Mutating a nanobody against a Listeria receiver domain protein

The target, a cyclic-phosphate processing Receiver domain-containing protein from Listeria: MNIFIDDLRLAPEKYTHSFLTAESFLCWCEAHDYPTIELLSLDHDLGDEFMNGFELVKQLVELRMPVKRVQFHTDNMLGFKNMYYFLKNAAERGSLPTIESIEKRKIICIDGVESIAPYMVL

The starting binder, a nanobody (VHH): EVQLVESGGGLVQPGGSLRLSCAASGFNFRKRSMSWVRQAPGKGLEWIGRIHAFGLTNYNPSLESLVTISRDNSKNTLYLQMNSLRAEDTATYYCARPGRSSGSGIGGLAYWGQGTTVTVSS

This is the structural model for those sequences.
């Protein structure tokens, strides 16, 4: 299952679930007994009154979330760096039992609409 | 073999403070939300609040100014801090865990401790 977390953008069609907040995603995980997540794509800036992406990444590690692929689709490069290295270091310690990859994705604008760059088979 | 064991109850004067503990075993404590519930003598159950696995709390609005729920995931322990206690706070206090779904309130709570009694008396 492919999960998209962004407070403003709509999920591209390949995502099966989308959440406006990190908190709603985490509540969903508990309610479904922490299912394996094939792809998690998230932004750093999720609104001032909610968890940001870095706080969520810390929870992924604390909870030993069964996520295989993590992608960051944020324009916040400092936020991206913080999230990426925190998660990478945790993965190297075995704190993410199913982790396979951690990547950055670009945000593109097509016809005035911001979206995540399309997945392309290369 | 989920086990929840409350402690820290006793006699306290009006205006006093008390911290209750709940020792949890037999399940992955860090992945589950936890709740406090109380029952005054001759009364029904009253939900106090919940703490999510990720640390966010929700309280019964009528009690929010009087209580603080916290957890220590490294010790598998749930806490209830109570301040400015009144005679009406005399009750048996239970910690509880949801079954397969997590929500606010009492309805989804499947595992309960034996309770600890708090008596507020001058």
């Amino acid at each position: 299952m492919n999960i998209f977390i962004d407070d403003l953008r709509l999920a591209p069609e390949k995502y099966t679930h989308s959440f406006l907040t990190a908190e709603s995603f985490l509540c969903w995980c508990e309610a479904h007994d922490y299912p394996t997540i094939e792809l998690l794509s998230l932004d750093h800036d999720l609104g001032d009154e909610f968890m940001n992406g870095f706080e969520l990444v810390k929870q992924l590690v604390e909870l030993r979330m069964p996520v295989k692929r993590v992608q960051f689709h944020t324009d916040n490069m400092l936020g991206f760096k913080n999230m990426y290295y925190f998660l990478k270091n945790a993965a190297e310690r075995g704190s993410l039992p199913t982790i396979e990859s951690i990547e950055k994705r670009k945000i593109i604008c097509i016809d005035g609409v911001e979206s995540i760059a399309p997945y392309m088979v290369l | 073999e989920v086990q929840l064991v409350e402690s820290g109850g006793g006699l306290v004067q009006p205006g006093g403070s008390l911290r209750l503990s709940c020792a949890a075993s037999g399940f992955n404590f860090r992945k589950r939300s936890m709740s406090w519930v109380r029952q005054a003598p001759g009364k029904g159950l009253e939900w106090i609040g919940r703490i999510h696995a990720f640390g966010l709390t929700n309280y019964n609005p009528s009690l929010e100014s009087l209580v603080t729920i916290s957890r220590d995931n490294s010790k598998n322990t749930l806490y209830l801090q109570m301040n400015s206690l009144r005679a009406e706070d005399t009750a048996t206090y239970y910690c509880a865990r949801p079954g397969r779904s997590s929500g606010s309130g009492i309805g989804g709570l499947a595992y309960w401790g034996q309770g600890t009694t708090v008596t507020v008396s001058s």

The target site combines helix residues Glu23, Leu26, Cys27, Glu30, Ala31, Gln59, Glu62 and Leu63 with loop residues Asp33, Tyr34, Met51, Arg64 and Pro66. Numbering is sequential along each chain, not an antibody scheme, and all mutations are in the binder. Every structure and outcome here is computed, and none is a laboratory measurement. Each mutant is built on and compared with the working design, the best so far.

What do R30S in CDR1 and H52D and F54N in CDR2 do together? The starting design has no reliable placement on the target, so the old residues have no assignable contacts.

Result: The mutant ranks lower and is dropped. It cannot be placed reliably either, so contacts offer no explanation.

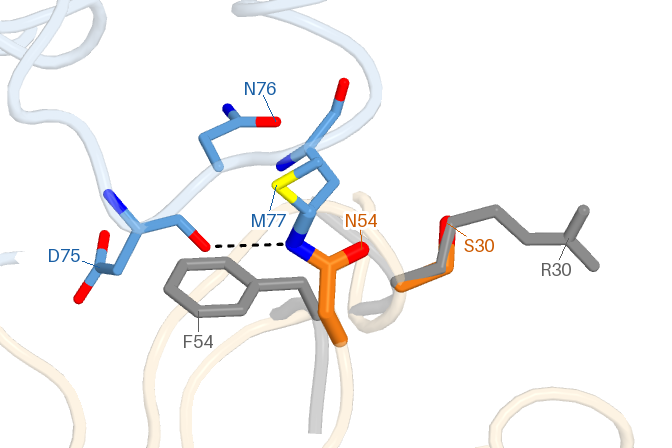
F54N and R30S near target Asp75, Asn76 and Met77, with the old binder overlaid on the new pose, old side chains gray, new ones orange and target residues blue. Each close-up shows one of several predicted models, with close polar atoms joined by dashes; the text counts only contacts that most of the models share.

What about K31R, which exchanges one positive CDR1 residue for another? Lys31 has no defined partner.

Result: Computed binding goes up, and this becomes the working design. The binder now settles on the site. Arg31 lies against target Tyr34 and hydrogen bonds to it through its own backbone, while its side chain bonds to the backbone of target Leu63 and Arg64. Arginine's branched guanidinium group probably bridges these carbonyls better than lysine's amine can.

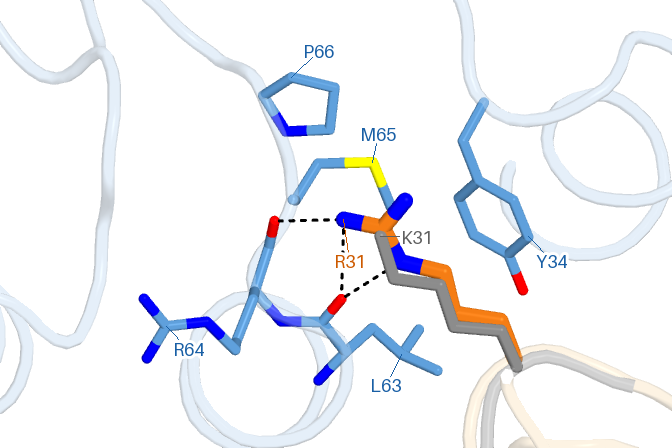
K31R with target Tyr34, Leu63, Arg64, Met65 and Pro66.

How does F54S fare? The binder's Phe54 rests on target Glu23, Leu26, Cys27, Met51 and Gln59.

Result: The calculation strongly disfavors it, and the binder's placement becomes uncertain. A small, polar serine presumably cannot cover the largely nonpolar patch under the ring, so Phe54 stays.

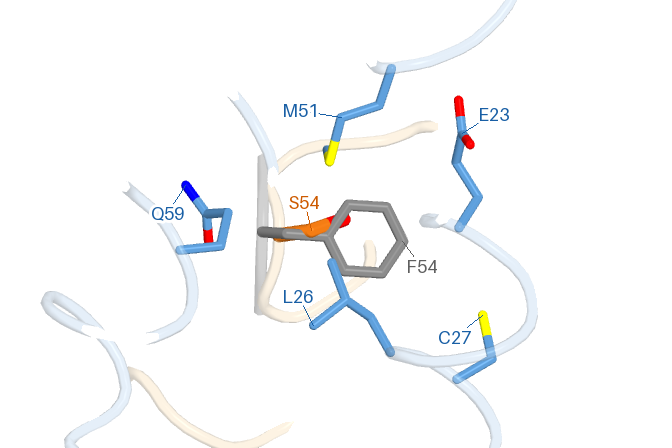
F54S with target Glu23, Leu26, Cys27, Met51 and Gln59.

What follows from S33L with R100F? Binder Ser33 hydrogen bonds to target Glu30 through backbone and side chain, while Arg100 in CDR3 grazes target Ala31.

Result: The pair is predicted to be neutral and is not kept. Leu33 packs against target Glu30, and Phe100 brushes target Asp33. Binder His52 gains packing and a hydrogen bond with target Glu30, and binder Arg30 leans on target Glu62, which may offset the lost serine bonds.

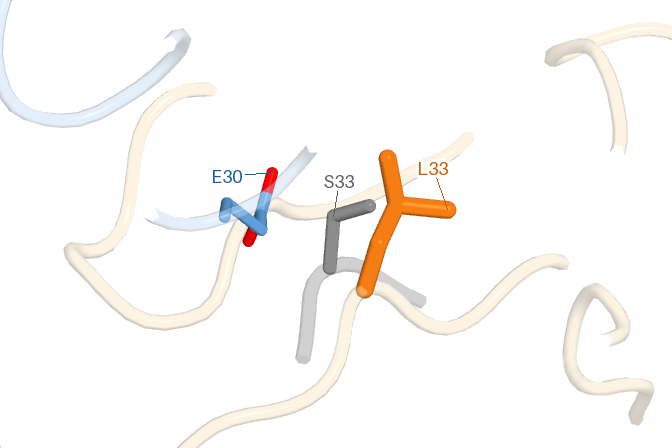
S33L with target Glu30.

How do N58D in CDR2 and G107E in CDR3 affect the design? Neither old residue touches the target consistently.

Result: The mutant ranks higher, and both mutations are carried forward. Neither new residue makes a lasting contact, so the effect may be indirect and cannot be assigned to either. Target Glu30 loses a hydrogen bond from binder Ser33, but gains bonds from the Ala53 backbone and from His52, which also packs against it.

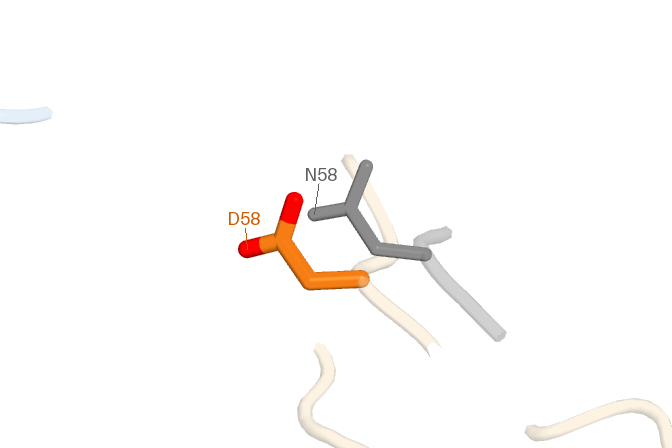
N58D, with no target residue near enough to draw.

What happens with R31V and S33K? Binder Arg31 engages target Tyr34 and the backbone of Leu63 and Arg64, while Ser33 now only skims target Glu30.

Result: Computed binding goes down sharply, no dependable pose remains, and the pair is discarded. Valine cannot supply arginine's side-chain hydrogen bonds, a likely cause, though the longer lysine at 33 may contribute.

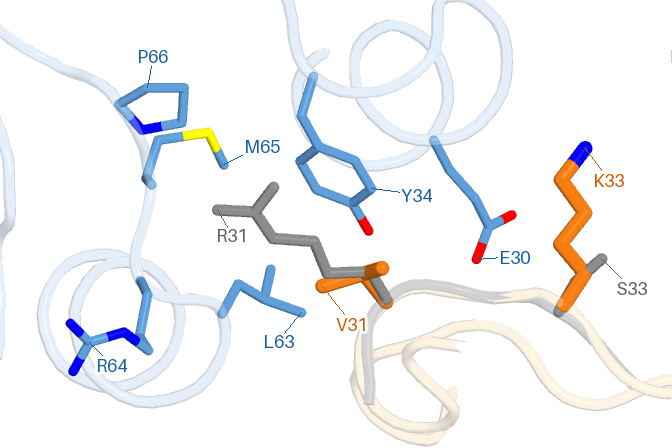
R31V and S33K overlaid on the earlier pose, with target Glu30, Tyr34, Leu63 and Arg64.

Where does R30N with F54R rank? Binder Arg30 packs and forms a salt bridge with target Glu62, and Phe54 covers target Glu23, Leu26, Cys27 and Gln59.

Result: It ranks far lower, with no clear placement, and is set aside. A charged arginine probably suits the ring's patch poorly, but the change at 30 cannot be separated out.

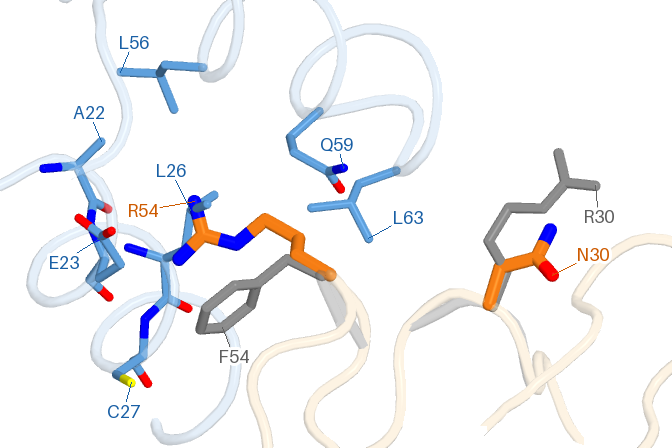
F54R and R30N overlaid on the earlier pose, with target Glu23, Leu26, Cys27, Gln59 and Leu63.

What do A53T and S102L do? The backbone of binder Ala53 hydrogen bonds to target Glu30, and Ser102 in CDR3 just reaches target Ala31.

Result: The calculation favors the pair, and both join the working design. Leu102 lies across target Cys27, Glu30 and Ala31, while Thr53 lightly meets target Glu30, Tyr34, Gln59 and Leu63. Binder Arg32 and Ser33 gain hydrogen bonds to target Glu30 as His52 lets go of it, and Phe54 regains target Met51. Leucine's added nonpolar surface is a plausible reason, although neither mutation is tested alone.

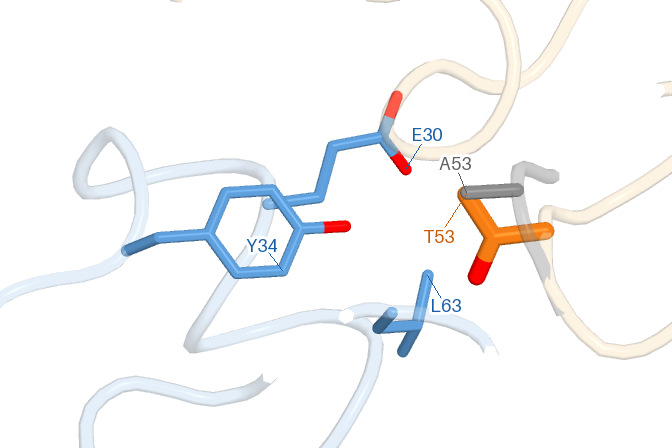
A53T with target Glu30, Tyr34 and Leu63.

How does R31W compare? It puts an aromatic ring where binder Arg31 meets target Tyr34 and the backbone of Leu63 and Arg64.

Result: It is predicted to be deleterious, so Arg31 stays. Trp31 keeps the contacts with target Tyr34 and the bond to Leu63, and adds packing on Leu63, but loses the bond to Arg64. Extra packing apparently does not replace arginine's bridge along the target backbone.

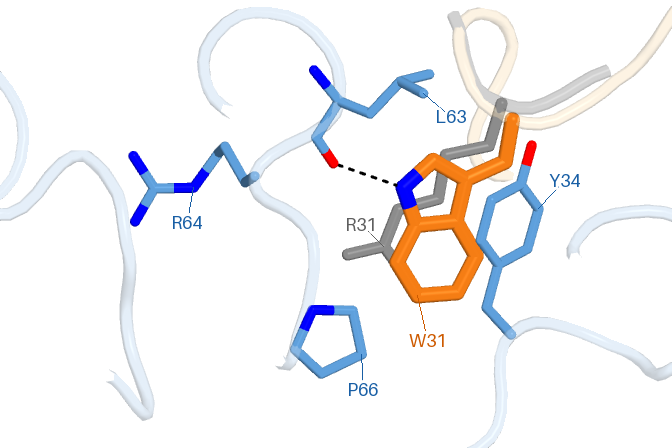
R31W with target Tyr34, Leu63, Arg64 and Pro66.

What does F54N do on its own? Binder Phe54 sits against target Glu23, Leu26, Cys27, Met51 and Gln59.

Result: Computed binding drops steeply and the pose becomes unreliable, so the working design stands. As with serine, a smaller polar group seems unable to stand in for the ring.

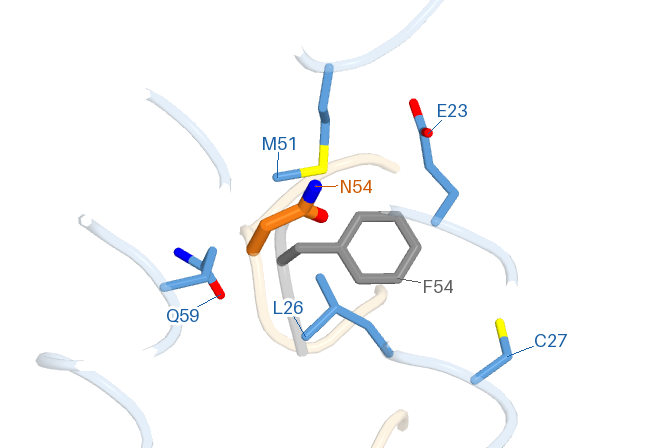
F54N with target Glu23, Leu26, Cys27, Met51 and Gln59.

What about R31A with R32K? Binder Arg31 contacts target Tyr34, Leu63 and Arg64, while Arg32 bonds to the backbone of target Glu30 and forms a salt bridge with target Asp33.

Result: The mutant is strongly disfavored and is not kept. Ala31 retains target Tyr34 and Lys32 retains the salt bridge, but both positions lose their bonds to the target backbone, which likely matters most. Binder Asn73 also loses a hydrogen bond to target Glu62, and Leu102 comes away from target Glu30.

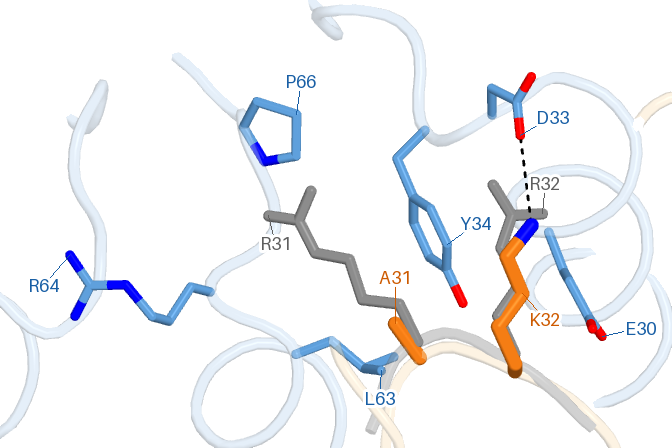
R31A and R32K with target Glu30, Asp33, Tyr34, Leu63 and Arg64.

How do R100G and I106L in CDR3 fare? Arg100 grazes target Ala31, and Ile106 has no persistent partner.

Result: The ranking is about unchanged, and the working design stays. Gly100 still grazes target Ala31 and Leu106 remains out of steady contact, though binder Asn73 loses its bond to target Glu62. Both positions appear peripheral.

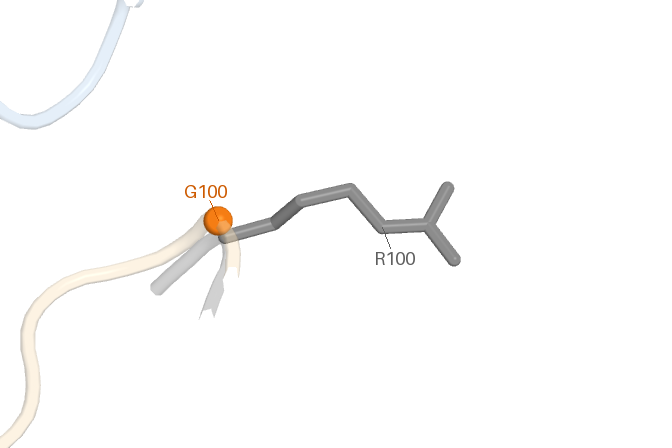
R100G, with no target residue near enough to draw.

What comes of T53A with E107D? Binder Thr53 lightly touches target Glu30, Tyr34, Gln59 and Leu63, and Glu107 makes no lasting contact.

Result: The mutant ranks lower and is dropped. Contacts at both positions are unchanged and do not explain why. Elsewhere, binder Arg30 gains packing on target Glu62, while Arg32 loses its bond to the backbone of target Glu30, a possible indirect cost.

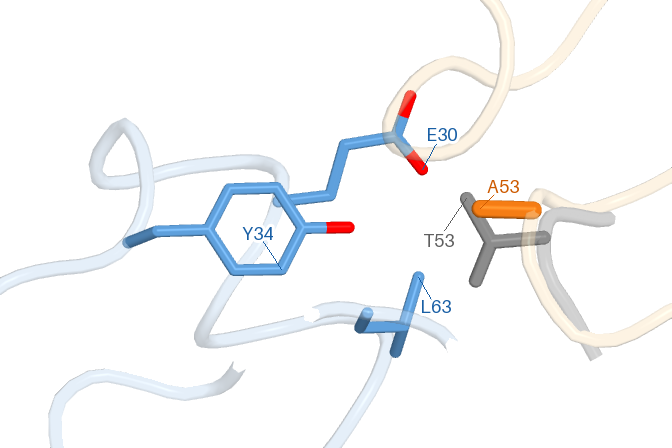
T53A with target Glu30, Tyr34 and Leu63.

What is the effect of R30L, R31T and S33G? Binder Arg30 forms a salt bridge with target Glu62, Arg31 contacts target Tyr34, Leu63 and Arg64, and Ser33 bonds to target Glu30.

Result: The set is predicted to be highly deleterious and is discarded. The binder has no trustworthy placement. Losing Arg31 is a likely contributor, but all three mutations remove side-chain polar contacts.

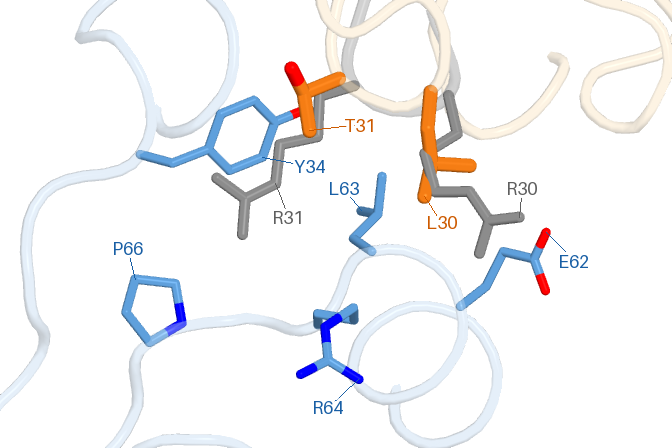
R31T and R30L with target Tyr34, Glu62, Leu63, Arg64 and Pro66.

And what of R30Y, R100G and S101E? Binder Arg30 pairs with target Glu62, Arg100 brushes target Ala31, and Ser101 has no regular partner.

Result: Computed binding goes up, and all three are carried forward. Tyr30 gives up the salt bridge to pack against target Leu63, as Thr53 now does too. Gly100 and Glu101 skim target Ala31, Leu102 stops packing on it, and binder Asn73 loses its bond to target Glu62. Better cover of target Leu63 may explain the gain, but no mutant isolates Tyr30.

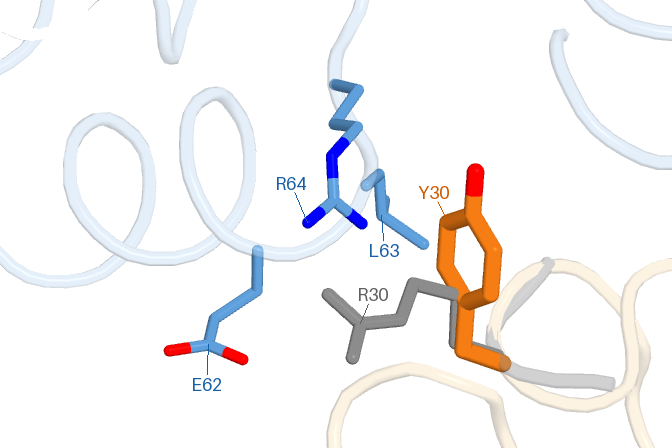
R30Y with target Glu62, Leu63 and Arg64.

How does R31S with H52G turn out? Binder Arg31 still engages target Tyr34, Leu63 and Arg64, while His52 only just meets target Cys27.

Result: The calculation heavily disfavors the pair, which gives no settled pose and is dropped. Serine is probably too short to bridge the target backbone, and glycine may also loosen CDR2.

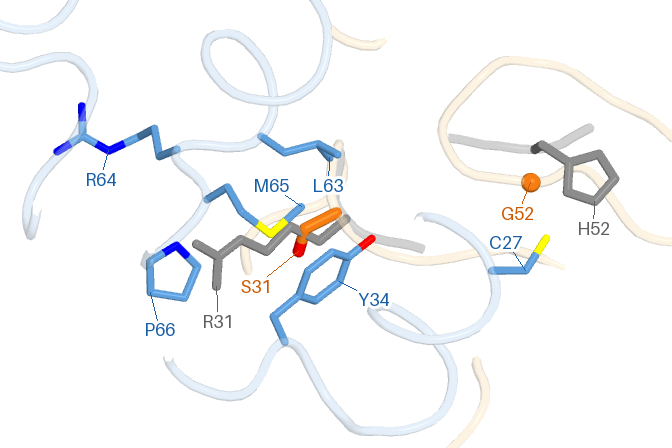
R31S and H52G with target Cys27, Tyr34, Leu63 and Arg64.

What do T53S and F54L do together? Binder Thr53 rests on target Leu63, and Phe54 on target Glu23, Leu26, Cys27, Met51 and Gln59.

Result: This mutant ranks far lower, cannot be placed reliably and is not kept. Leucine is nonpolar but may lack the broad, flat face this patch suits. The loss of threonine's methyl group could also contribute.

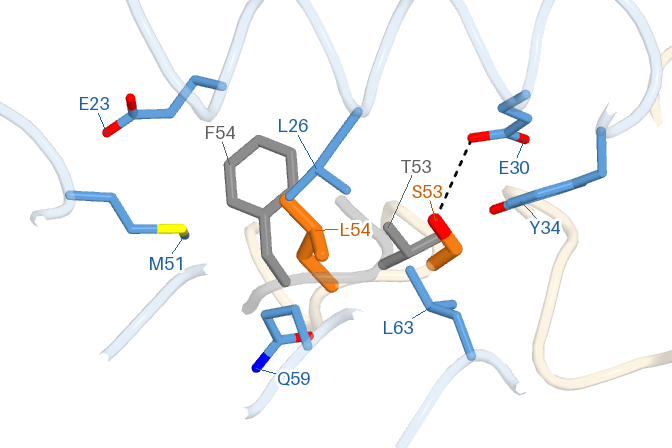
F54L and T53S with target Glu23, Leu26, Tyr34, Met51, Gln59 and Leu63.

The best design overall carries R30Y, K31R, A53T, N58D, R100G, S101E, S102L and G107E. It ranks far higher than the start, and its interface is predicted with moderate confidence.

Its sequence: EVQLVESGGGLVQPGGSLRLSCAASGFNFYRRSMSWVRQAPGKGLEWIGRIHTFGLTDYNPSLESLVTISRDNSKNTLYLQMNSLRAEDTATYYCARPGGELGSGIEGLAYWGQGTTVTVSS

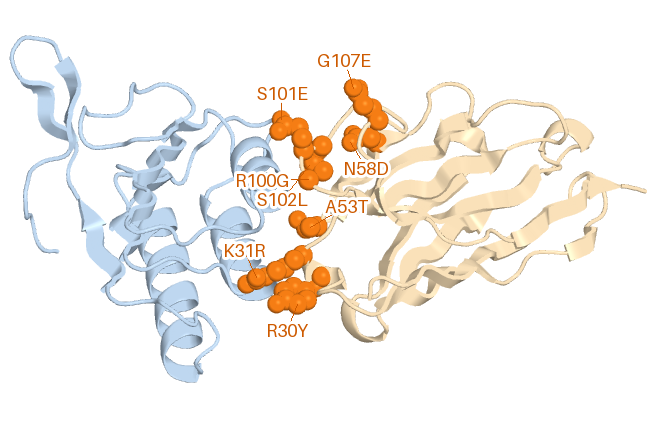
The final complex, with the target pale blue, the binder pale orange and side chains that differ from the start as orange spheres.

Against this target, the predictions favor a binder anchored by Arg31 and Phe54. Arginine lies against target Tyr34 and bridges the backbone of Leu63 and Arg64, and it outranks both lysine and tryptophan. Phenylalanine covers the patch around target Leu26, Cys27 and Met51, where every replacement tried, alone or in combination, ranks lower.

Around these anchors, the favored binder has hydrogen bond donors at 32 and 33 for target Glu30, with Arg32 also pairing with target Asp33. It offers nonpolar surface from Tyr30 and Thr53 to target Leu63, and from Leu102 to target Cys27 and Glu30. These supporting choices rest on combined mutations, as do the acidic residues at binder positions 58 and 107, while position 100 appears tolerant. Above all, the predictions advise against small polar residues at binder position 54 and against giving up the hydrogen bonds from Arg31 to the target backbone.